Researcher: The target is a DUF6894 domain-containing protein from Rhizobium sp. P38BS-XIX, possibly a single domain of it: MRFFFHLHSDEIDDIDENGVNFPSLEAARLEACRSAREMIAELVLNDERIDGLAFEIVDEEGTSRATIRFRDLLRLE

The starting nanobody, numbered sequentially along the chain, is: QVQLQESGGGLVQAGGSLRLSCAASGNILSIYKMGWYRQAPGKEREFVAAILYGGAADYADSVKGRFTISRDNAKNTVYLQMNSLKPEDTAVYYCASGGPGYWGQGTQVTVSS

Predicted starting complex, target first:
Amino acid sequence: MRFFFHLHSDEIDDIDENGVNFPSLEAARLEACRSAREMIAELVLNDERIDGLAFEIVDEEGTSRATIRFRDLLRLE
Amino acid sequence: QVQLQESGGGLVQAGGSLRLSCAASGNILSIYKMGWYRQAPGKEREFVAAILYGGAADYADSVKGRFTISRDNAKNTVYLQMNSLKPEDTAVYYCASGGPGYWGQGTQVTVSS
Repeated sequence: MRFFFHLHSDEIDDIDENGVNFPSLEAARLEACRSAREMIAELVLNDERIDGLAFEIVDEEGTSRATIRFRDLLRLE
Repeated sequence: QVQLQESGGGLVQAGGSLRLSCAASGNILSIYKMGWYRQAPGKEREFVAAILYGGAADYADSVKGRFTISRDNAKNTVYLQMNSLKPEDTAVYYCASGGPGYWGQGTQVTVSS
């Protein structure tokens, strides 16, 4: 199954026109979480904002199947 | 904005290997997905491979099993390992990023028989 990973921010949206094939939506969600965690690490190292960032996973029919907010991957009090 | 610099192209015999590199600089949000495209003389540019920030990758059917895309996020660099090269792989290879696309200048790969 092909899924598209759109990156949303407060300023702009970055639309994925190519997509990547995954065996399942769950596999795509895991990749979105991995991508987001690694990006969060780089954003922190570069003293940049994390809030307002999210991946949206969209299928080939254009249906939104999941949203991964970067802030939800942080363990904060 | 993103700047992309390809390197590693050259002349190689059929069956040989090359490794392309693409150094990216600029906004990390524009490089979470990166890819390689290629264009041979007289042909349209075609997709070769793409990789997401977390490492998931996809390939054109013509290169599956021979080419491997990878990335080093600490260096903002994407690689294309090209093995078992064929004359039909001869093209200018372009690194690309982002939705509407940022493109590098291209690096020539020539595979001789």

Modeller: All structures and binding outcomes here are predictions, with no measurements behind them.

Researcher: What does Ala56→Leu do in the nanobody's CDR2?

Modeller: It is disfavored by the calculation. Leucine keeps alanine's contacts with target Phe22 and Glu31, but neighboring Gly54 and Gly55 lose their backbone hydrogen bonds to Glu31. The extra bulk probably nudges the loop away from the target helix, so the starting design remains the current lead.

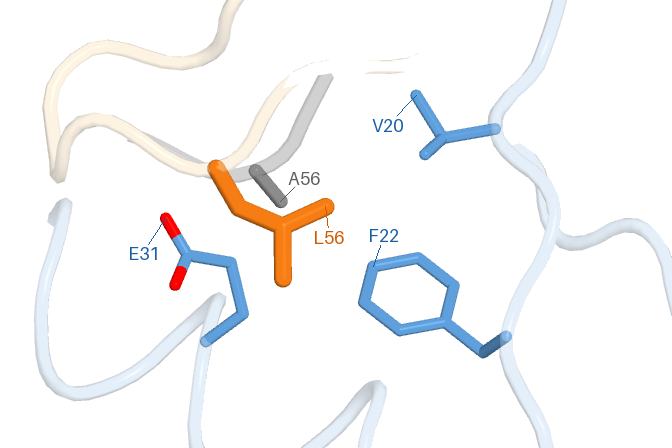
Ala56→Leu, with the old side chain gray, the new one orange, and target Val20, Phe22 and Glu31 blue. These views use one predicted model apiece and draw its polar contacts as dashes; the description keeps to bonds found in a majority of the models.

Researcher: And Tyr53→Ile, in the same loop?

Modeller: That is a predicted gain, and it becomes the current lead. Isoleucine lies against the same helical residues as tyrosine: target Ser35, Glu38 and Met39. Meanwhile, binder Tyr32 trades its hydrogen bonds to the Phe5 and Asp14 backbones for one to the Asp14 side chain, against which it no longer nestles. A compact hydrophobic group may suit the helix surface better, though the contacts do not settle why.

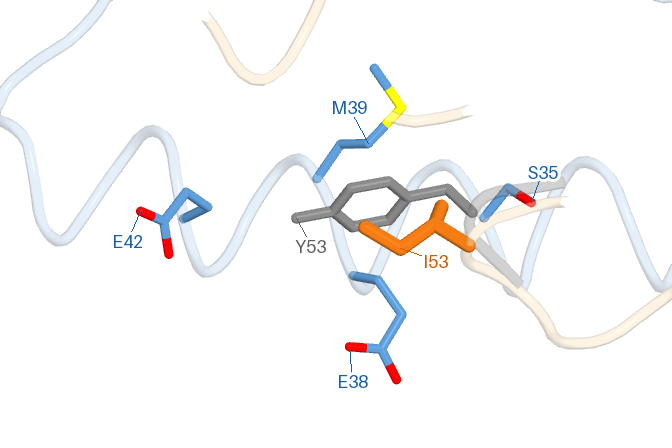
Tyr53→Ile beside target Ser35, Glu38, Met39 and Glu42.

Researcher: How about Leu29→Ile/Leu52→Met/Ala56→Leu, spanning CDR1 and CDR2?

Modeller: This variant comes out behind in the prediction. Ile29 preserves contact with target Leu7 and Leu53, but Met52 touches only Phe5, giving up Val20 and Glu31. Backbone hydrogen bonds from binder residues 54 to 56 to Glu31 disappear, as does Gly54's to Arg34, although Gly99 gains one to Asp14. The loosening resembles that with Leu56 alone, but the blame cannot be apportioned.

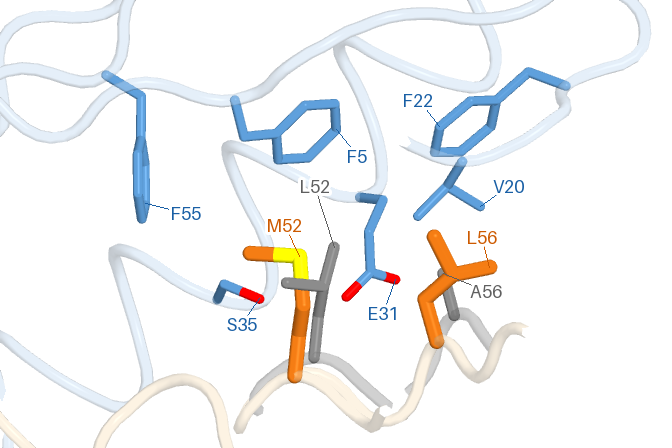
Leu52→Met and Ala56→Leu near target Phe5, Val20, Phe22, Glu31, Ser35 and Phe55.

Researcher: What about Leu52→Ile/Asp58→Ile/Gly98→Ser, which reaches into CDR3?

Modeller: The prediction is essentially level, so the current lead stays. Ile52 keeps target Phe5 and Glu31 while exchanging Val20 for Ser35. Ile58 gives up aspartate's salt bridge to Arg2 and instead rests against Arg2, Asn18, Gly19 and Val20. Ser98, like glycine, only grazes Asp14. Either the salt bridge matters little or the other changes offset its loss.

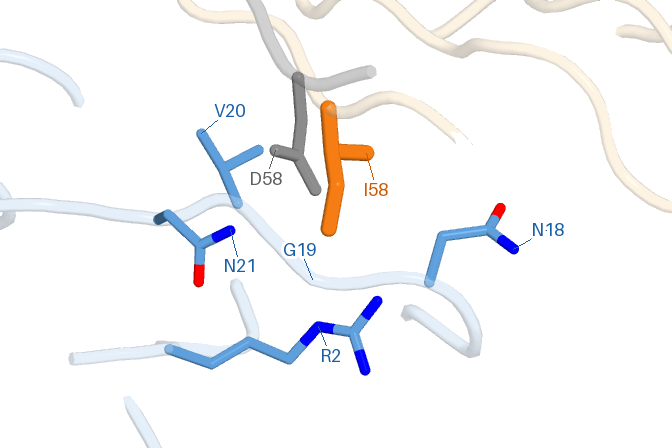
Asp58→Ile alongside target Arg2, Asn18, Gly19, Val20 and Asn21.

Researcher: What happens with Gly54→His in CDR2?

Modeller: The result is a predicted loss. Glycine's backbone hydrogen-bonds to target Glu31, Arg34 and Ser35. Histidine touches those residues and hydrogen-bonds to Glu38, but the backbone bonds vanish, along with those from Gly55 and Ala56 to Glu31. New contacts elsewhere, including binder Tyr37 with Asn18, do not compensate. Having no side chain apparently lets the loop approach the helix closely.

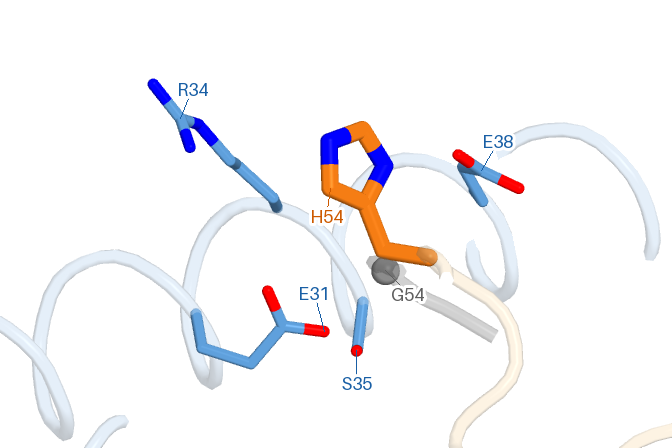
Gly54→His against target Glu31, Arg34, Ser35 and Glu38.

Researcher: And Gly54→Val?

Modeller: It is strongly disfavored by the calculation. Valine also replaces glycine's backbone bonds with side-chain contact along the helix, and cannot offer histidine's bond to target Glu38. Binder Gly55 loses its bond to Glu31, Leu52 leaves Phe5, and Ala56 leaves Phe22. Branching so near the backbone probably fits this tight turn especially poorly.

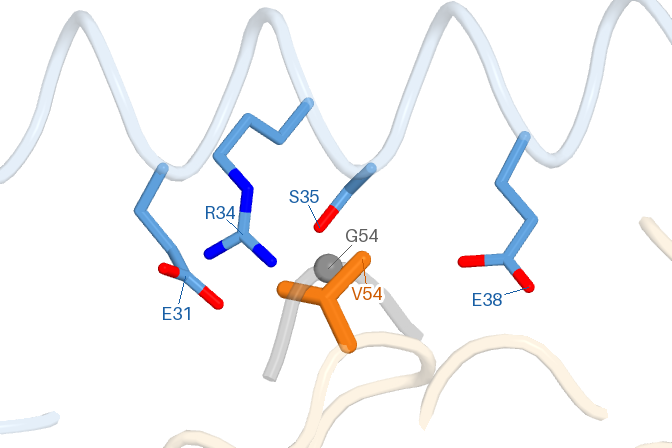
Gly54→Val against target Glu31, Arg34, Ser35 and Glu38.

Researcher: Where does Leu52→Tyr leave things?

Modeller: Ahead in the prediction, as the new current lead. Tyrosine retains leucine's contacts with target Phe5, Val20 and Glu31, reaches Phe22, and both touches and hydrogen-bonds to Asp16. Binder Tyr32 also recovers its bonds to the Phe5 and Asp14 backbones. A ring tipped with a hydroxyl seems well matched to a hydrophobic hollow with an acidic rim.

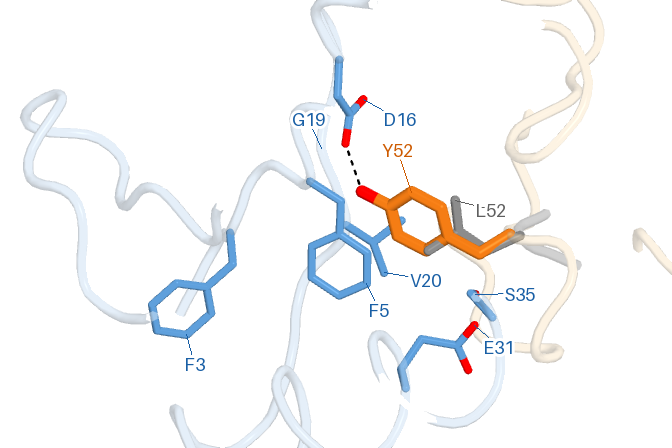
Leu52→Tyr among target Phe3, Phe5, Asp16, Gly19, Val20, Glu31 and Ser35.

Researcher: What does Ser30→His do in CDR1?

Modeller: The calculation favors it, and it joins the current lead. Serine hardly reaches target Asp14, whereas histidine hydrogen-bonds to it and leans on Ile12. Further away, binder Gly99 gains a backbone-to-backbone bond with Glu17, and Asp58 bonds to the Asn21 backbone. The longer polar side chain plausibly bridges a gap to the target strand.

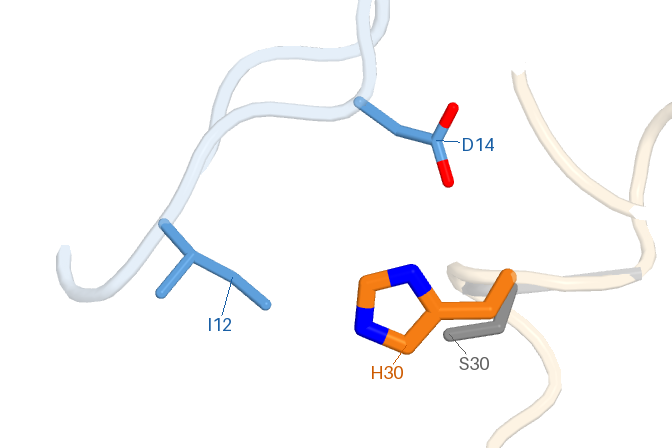
Ser30→His next to target Ile12 and Asp14.

Researcher: How does Tyr52→Thr fare?

Modeller: It falls far behind in the prediction. Threonine hydrogen-bonds to target Glu31, but gives up the ring's contacts with Phe5, Val20 and Phe22 and the bond to Asp16. Binder Gly54 also loses its bond to Glu31. A hydroxyl on a short side chain presumably leaves the hollow unfilled.

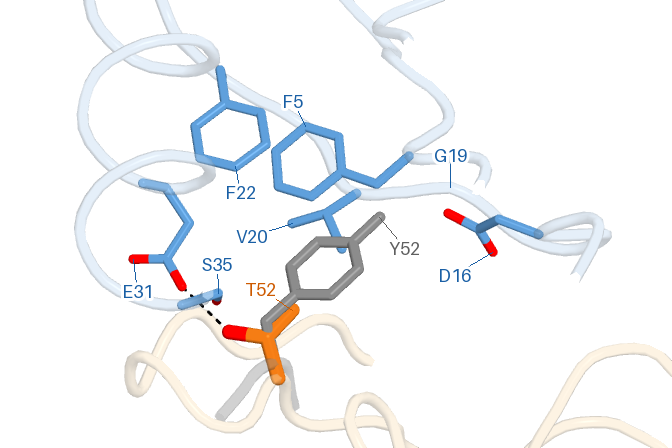
Tyr52→Thr with target Phe5, Asp16, Gly19, Val20, Phe22, Glu31 and Ser35.

Researcher: And Gly99→Tyr in CDR3?

Modeller: That brings a large predicted loss. Glycine's backbone hydrogen-bonds to target Asp14 and Glu17, while tyrosine merely rests against Glu17. Binder Tyr32 loses its bonds to the Phe5 and Asp14 backbones too. The ring likely prevents the two main chains from meeting, with effects that spread to CDR1.

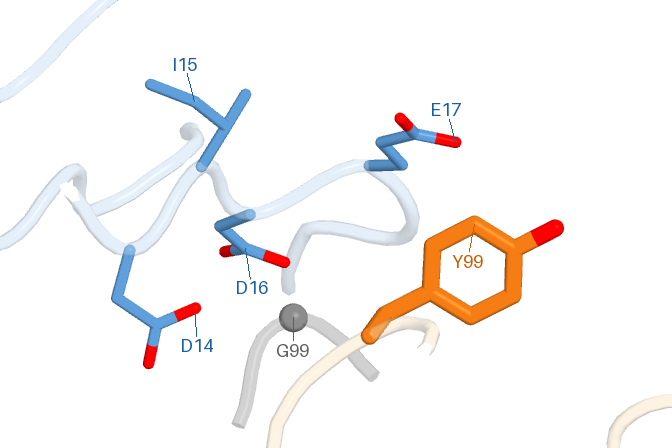
Gly99→Tyr beside target Asp14, Ile15, Asp16 and Glu17.

Researcher: What about Ile28→Val/Tyr32→His/Asp58→Gly, across CDR1 and CDR2?

Modeller: The combination is favored by the calculation and becomes the current lead. Val28 keeps isoleucine's contacts with target Met39, Glu42 and Leu43. His32 retains Met39 and Phe55 but drops tyrosine's hydrogen bonds and its contacts with Leu7 and Asp14. Gly58 gives up the Arg2 salt bridge and the bonds to Asn21.

Binder Leu29 gains Leu43, while His30 loses Ile12 and Asp14, and Tyr52 loses Phe22. These mostly lost contacts do not explain the gain, and no single mutation can take the credit.

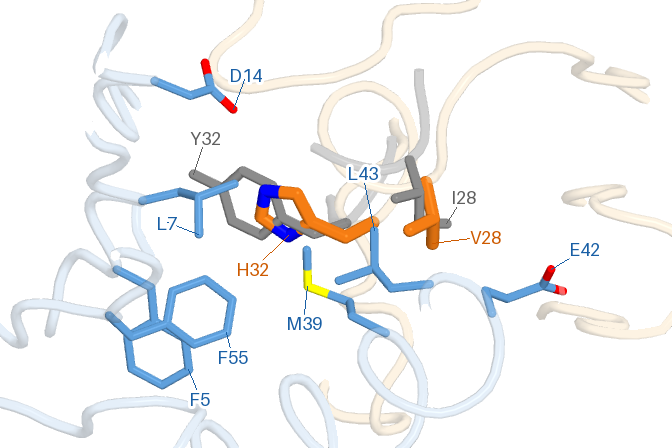
Tyr32→His and Ile28→Val near target Phe5, Leu7, Asp14, Met39, Glu42, Leu43 and Phe55.

Researcher: What follows from His32→Gln?

Modeller: No real change is predicted, and histidine stays. Glutamine touches the same target residues, Met39 and Phe55, though binder Leu29 slips off Leu43. In this setting, a ring appears unnecessary at position 32.

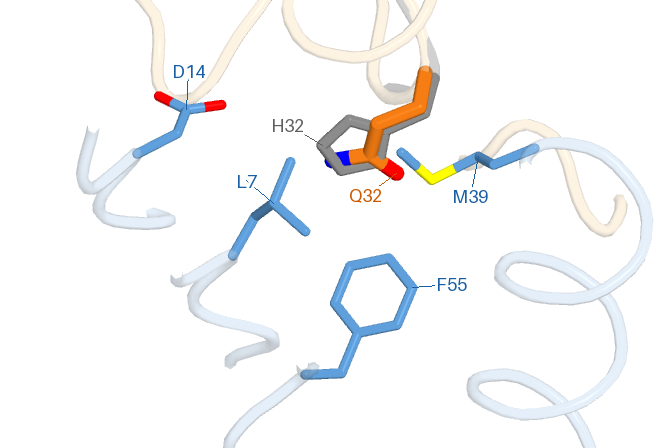
His32→Gln with target Leu7, Asp14, Met39 and Phe55.

Researcher: How does Ala56→Phe compare with the current lead?

Modeller: It comes out behind in the prediction. The ring adds target Phe5 and Val20 to alanine's contacts, but the backbone bond to Glu31 goes. Binder Lys33 and Tyr52 also lose close contact with Asp16, and Leu29 with Leu7. As with leucine, added bulk here seems to unsettle the surrounding fit.

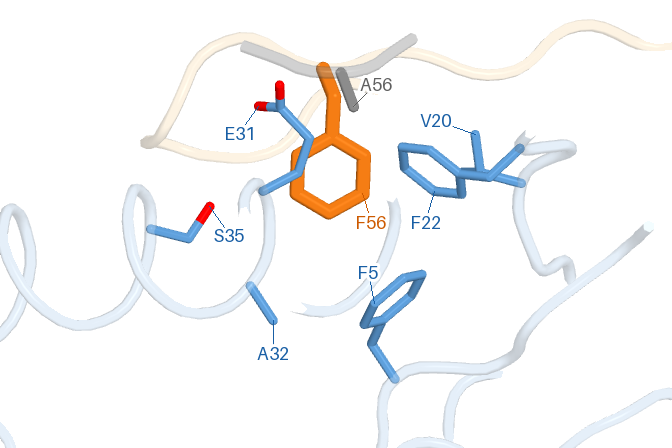
Ala56→Phe among target Phe5, Val20, Phe22, Glu31, Ala32 and Ser35.

Researcher: And Gly98→Leu in CDR3?

Modeller: The calculation disfavors it. Leucine, like glycine, scarcely meets target Asp14, while binder Gly99 loses its backbone bond with Glu17 and Pro100 loses contact with that residue. The cost is probably indirect, through loop shape. Serine was tolerated in a combined variant, so size may be the issue.

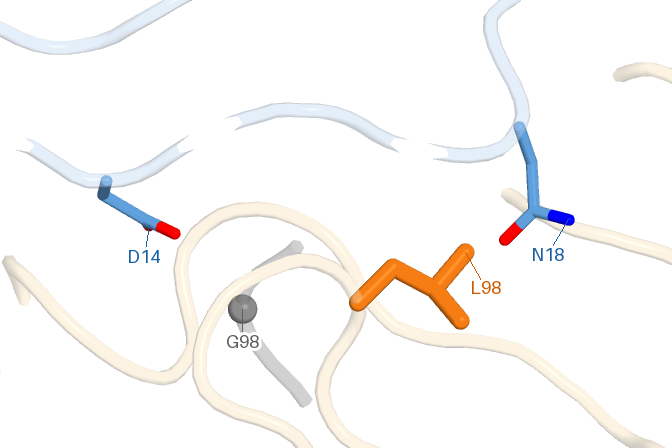
Gly98→Leu near target Asp14 and Asn18.

Researcher: What does Gly54→Asp do?

Modeller: It gives a large predicted loss. No reliable bound arrangement emerges, so its contacts cannot be described. In glycine's place, aspartate would crowd the helix and put negative charge near target Glu31, which may outweigh any attraction to Arg34.

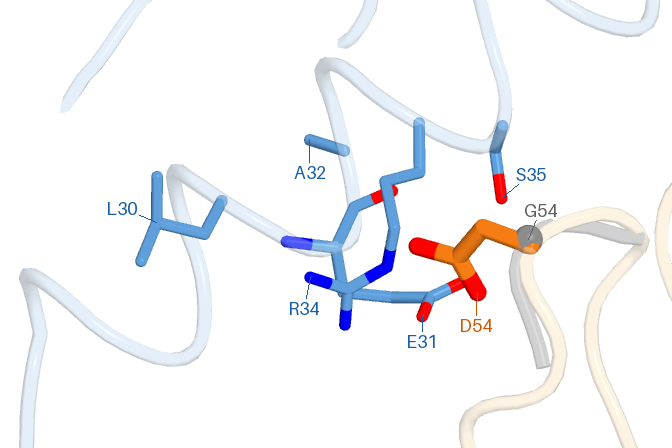
Gly54→Asp, laid onto the earlier design's pose, with target Leu30, Glu31, Ala32, Arg34 and Ser35.

Researcher: And Leu29→Ile on its own?

Modeller: The prediction is about even, so leucine stays. Isoleucine keeps target Leu53 and exchanges Leu7 and Leu43 for Met39, while binder His32 picks up Leu7. This hydrophobic patch seems to accept either shape.

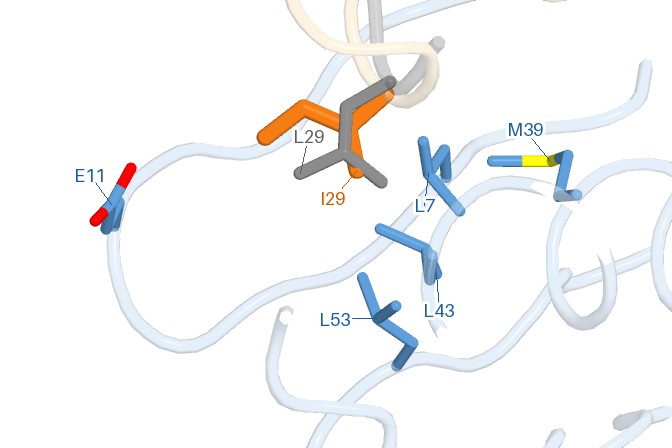
Leu29→Ile near target Leu7, Glu11, Met39, Leu43 and Leu53.

Researcher: Which design is best overall?

Modeller: The one carrying Ile28→Val/Ser30→His/Tyr32→His/Leu52→Tyr/Tyr53→Ile/Asp58→Gly. It comes out far ahead of the start in the prediction, with a confidently modelled interface. Its sequence is: QVQLQESGGGLVQAGGSLRLSCAASGNVLHIHKMGWYRQAPGKEREFVAAIYIGGAAGYADSVKGRFTISRDNAKNTVYLQMNSLKPEDTAVYYCASGGPGYWGQGTQVTVSS

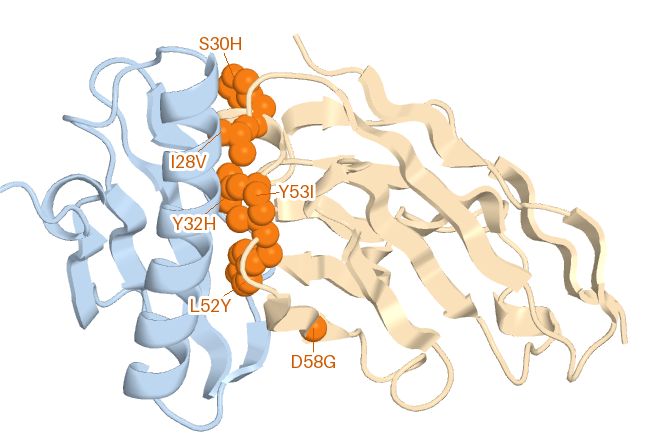
The final complex, with the target pale blue, the binder pale orange and side chains that differ from the start as orange spheres.

Researcher: What does this target want from a binder?

Modeller: The predictions favor a close backbone approach at two sites. Binder Gly54, Gly55 and Ala56 hydrogen-bond to the helix around target Glu31, while Gly99 bonds to Asp14 and Glu17. Between them, position 52 does best with tyrosine, covering target Phe5 and Val20 and reaching Asp16, which also forms a salt bridge with binder Lys33.

Aliphatic side chains at binder positions 28, 29 and 53 suit the surface running from target Ser35 through Met39 to Leu43 and Leu53. Histidine and glutamine serve about equally at 32. Histidine is favored at 30, although its contacts do not persist, and the final design manages without a salt bridge from 58.

The predictions argue against replacing Gly54, adding bulk at 56, 98 or 99, and shrinking 52 to a small polar residue. Extra side-chain contact is generally a poor trade here when it costs the loops their backbone hydrogen bonds.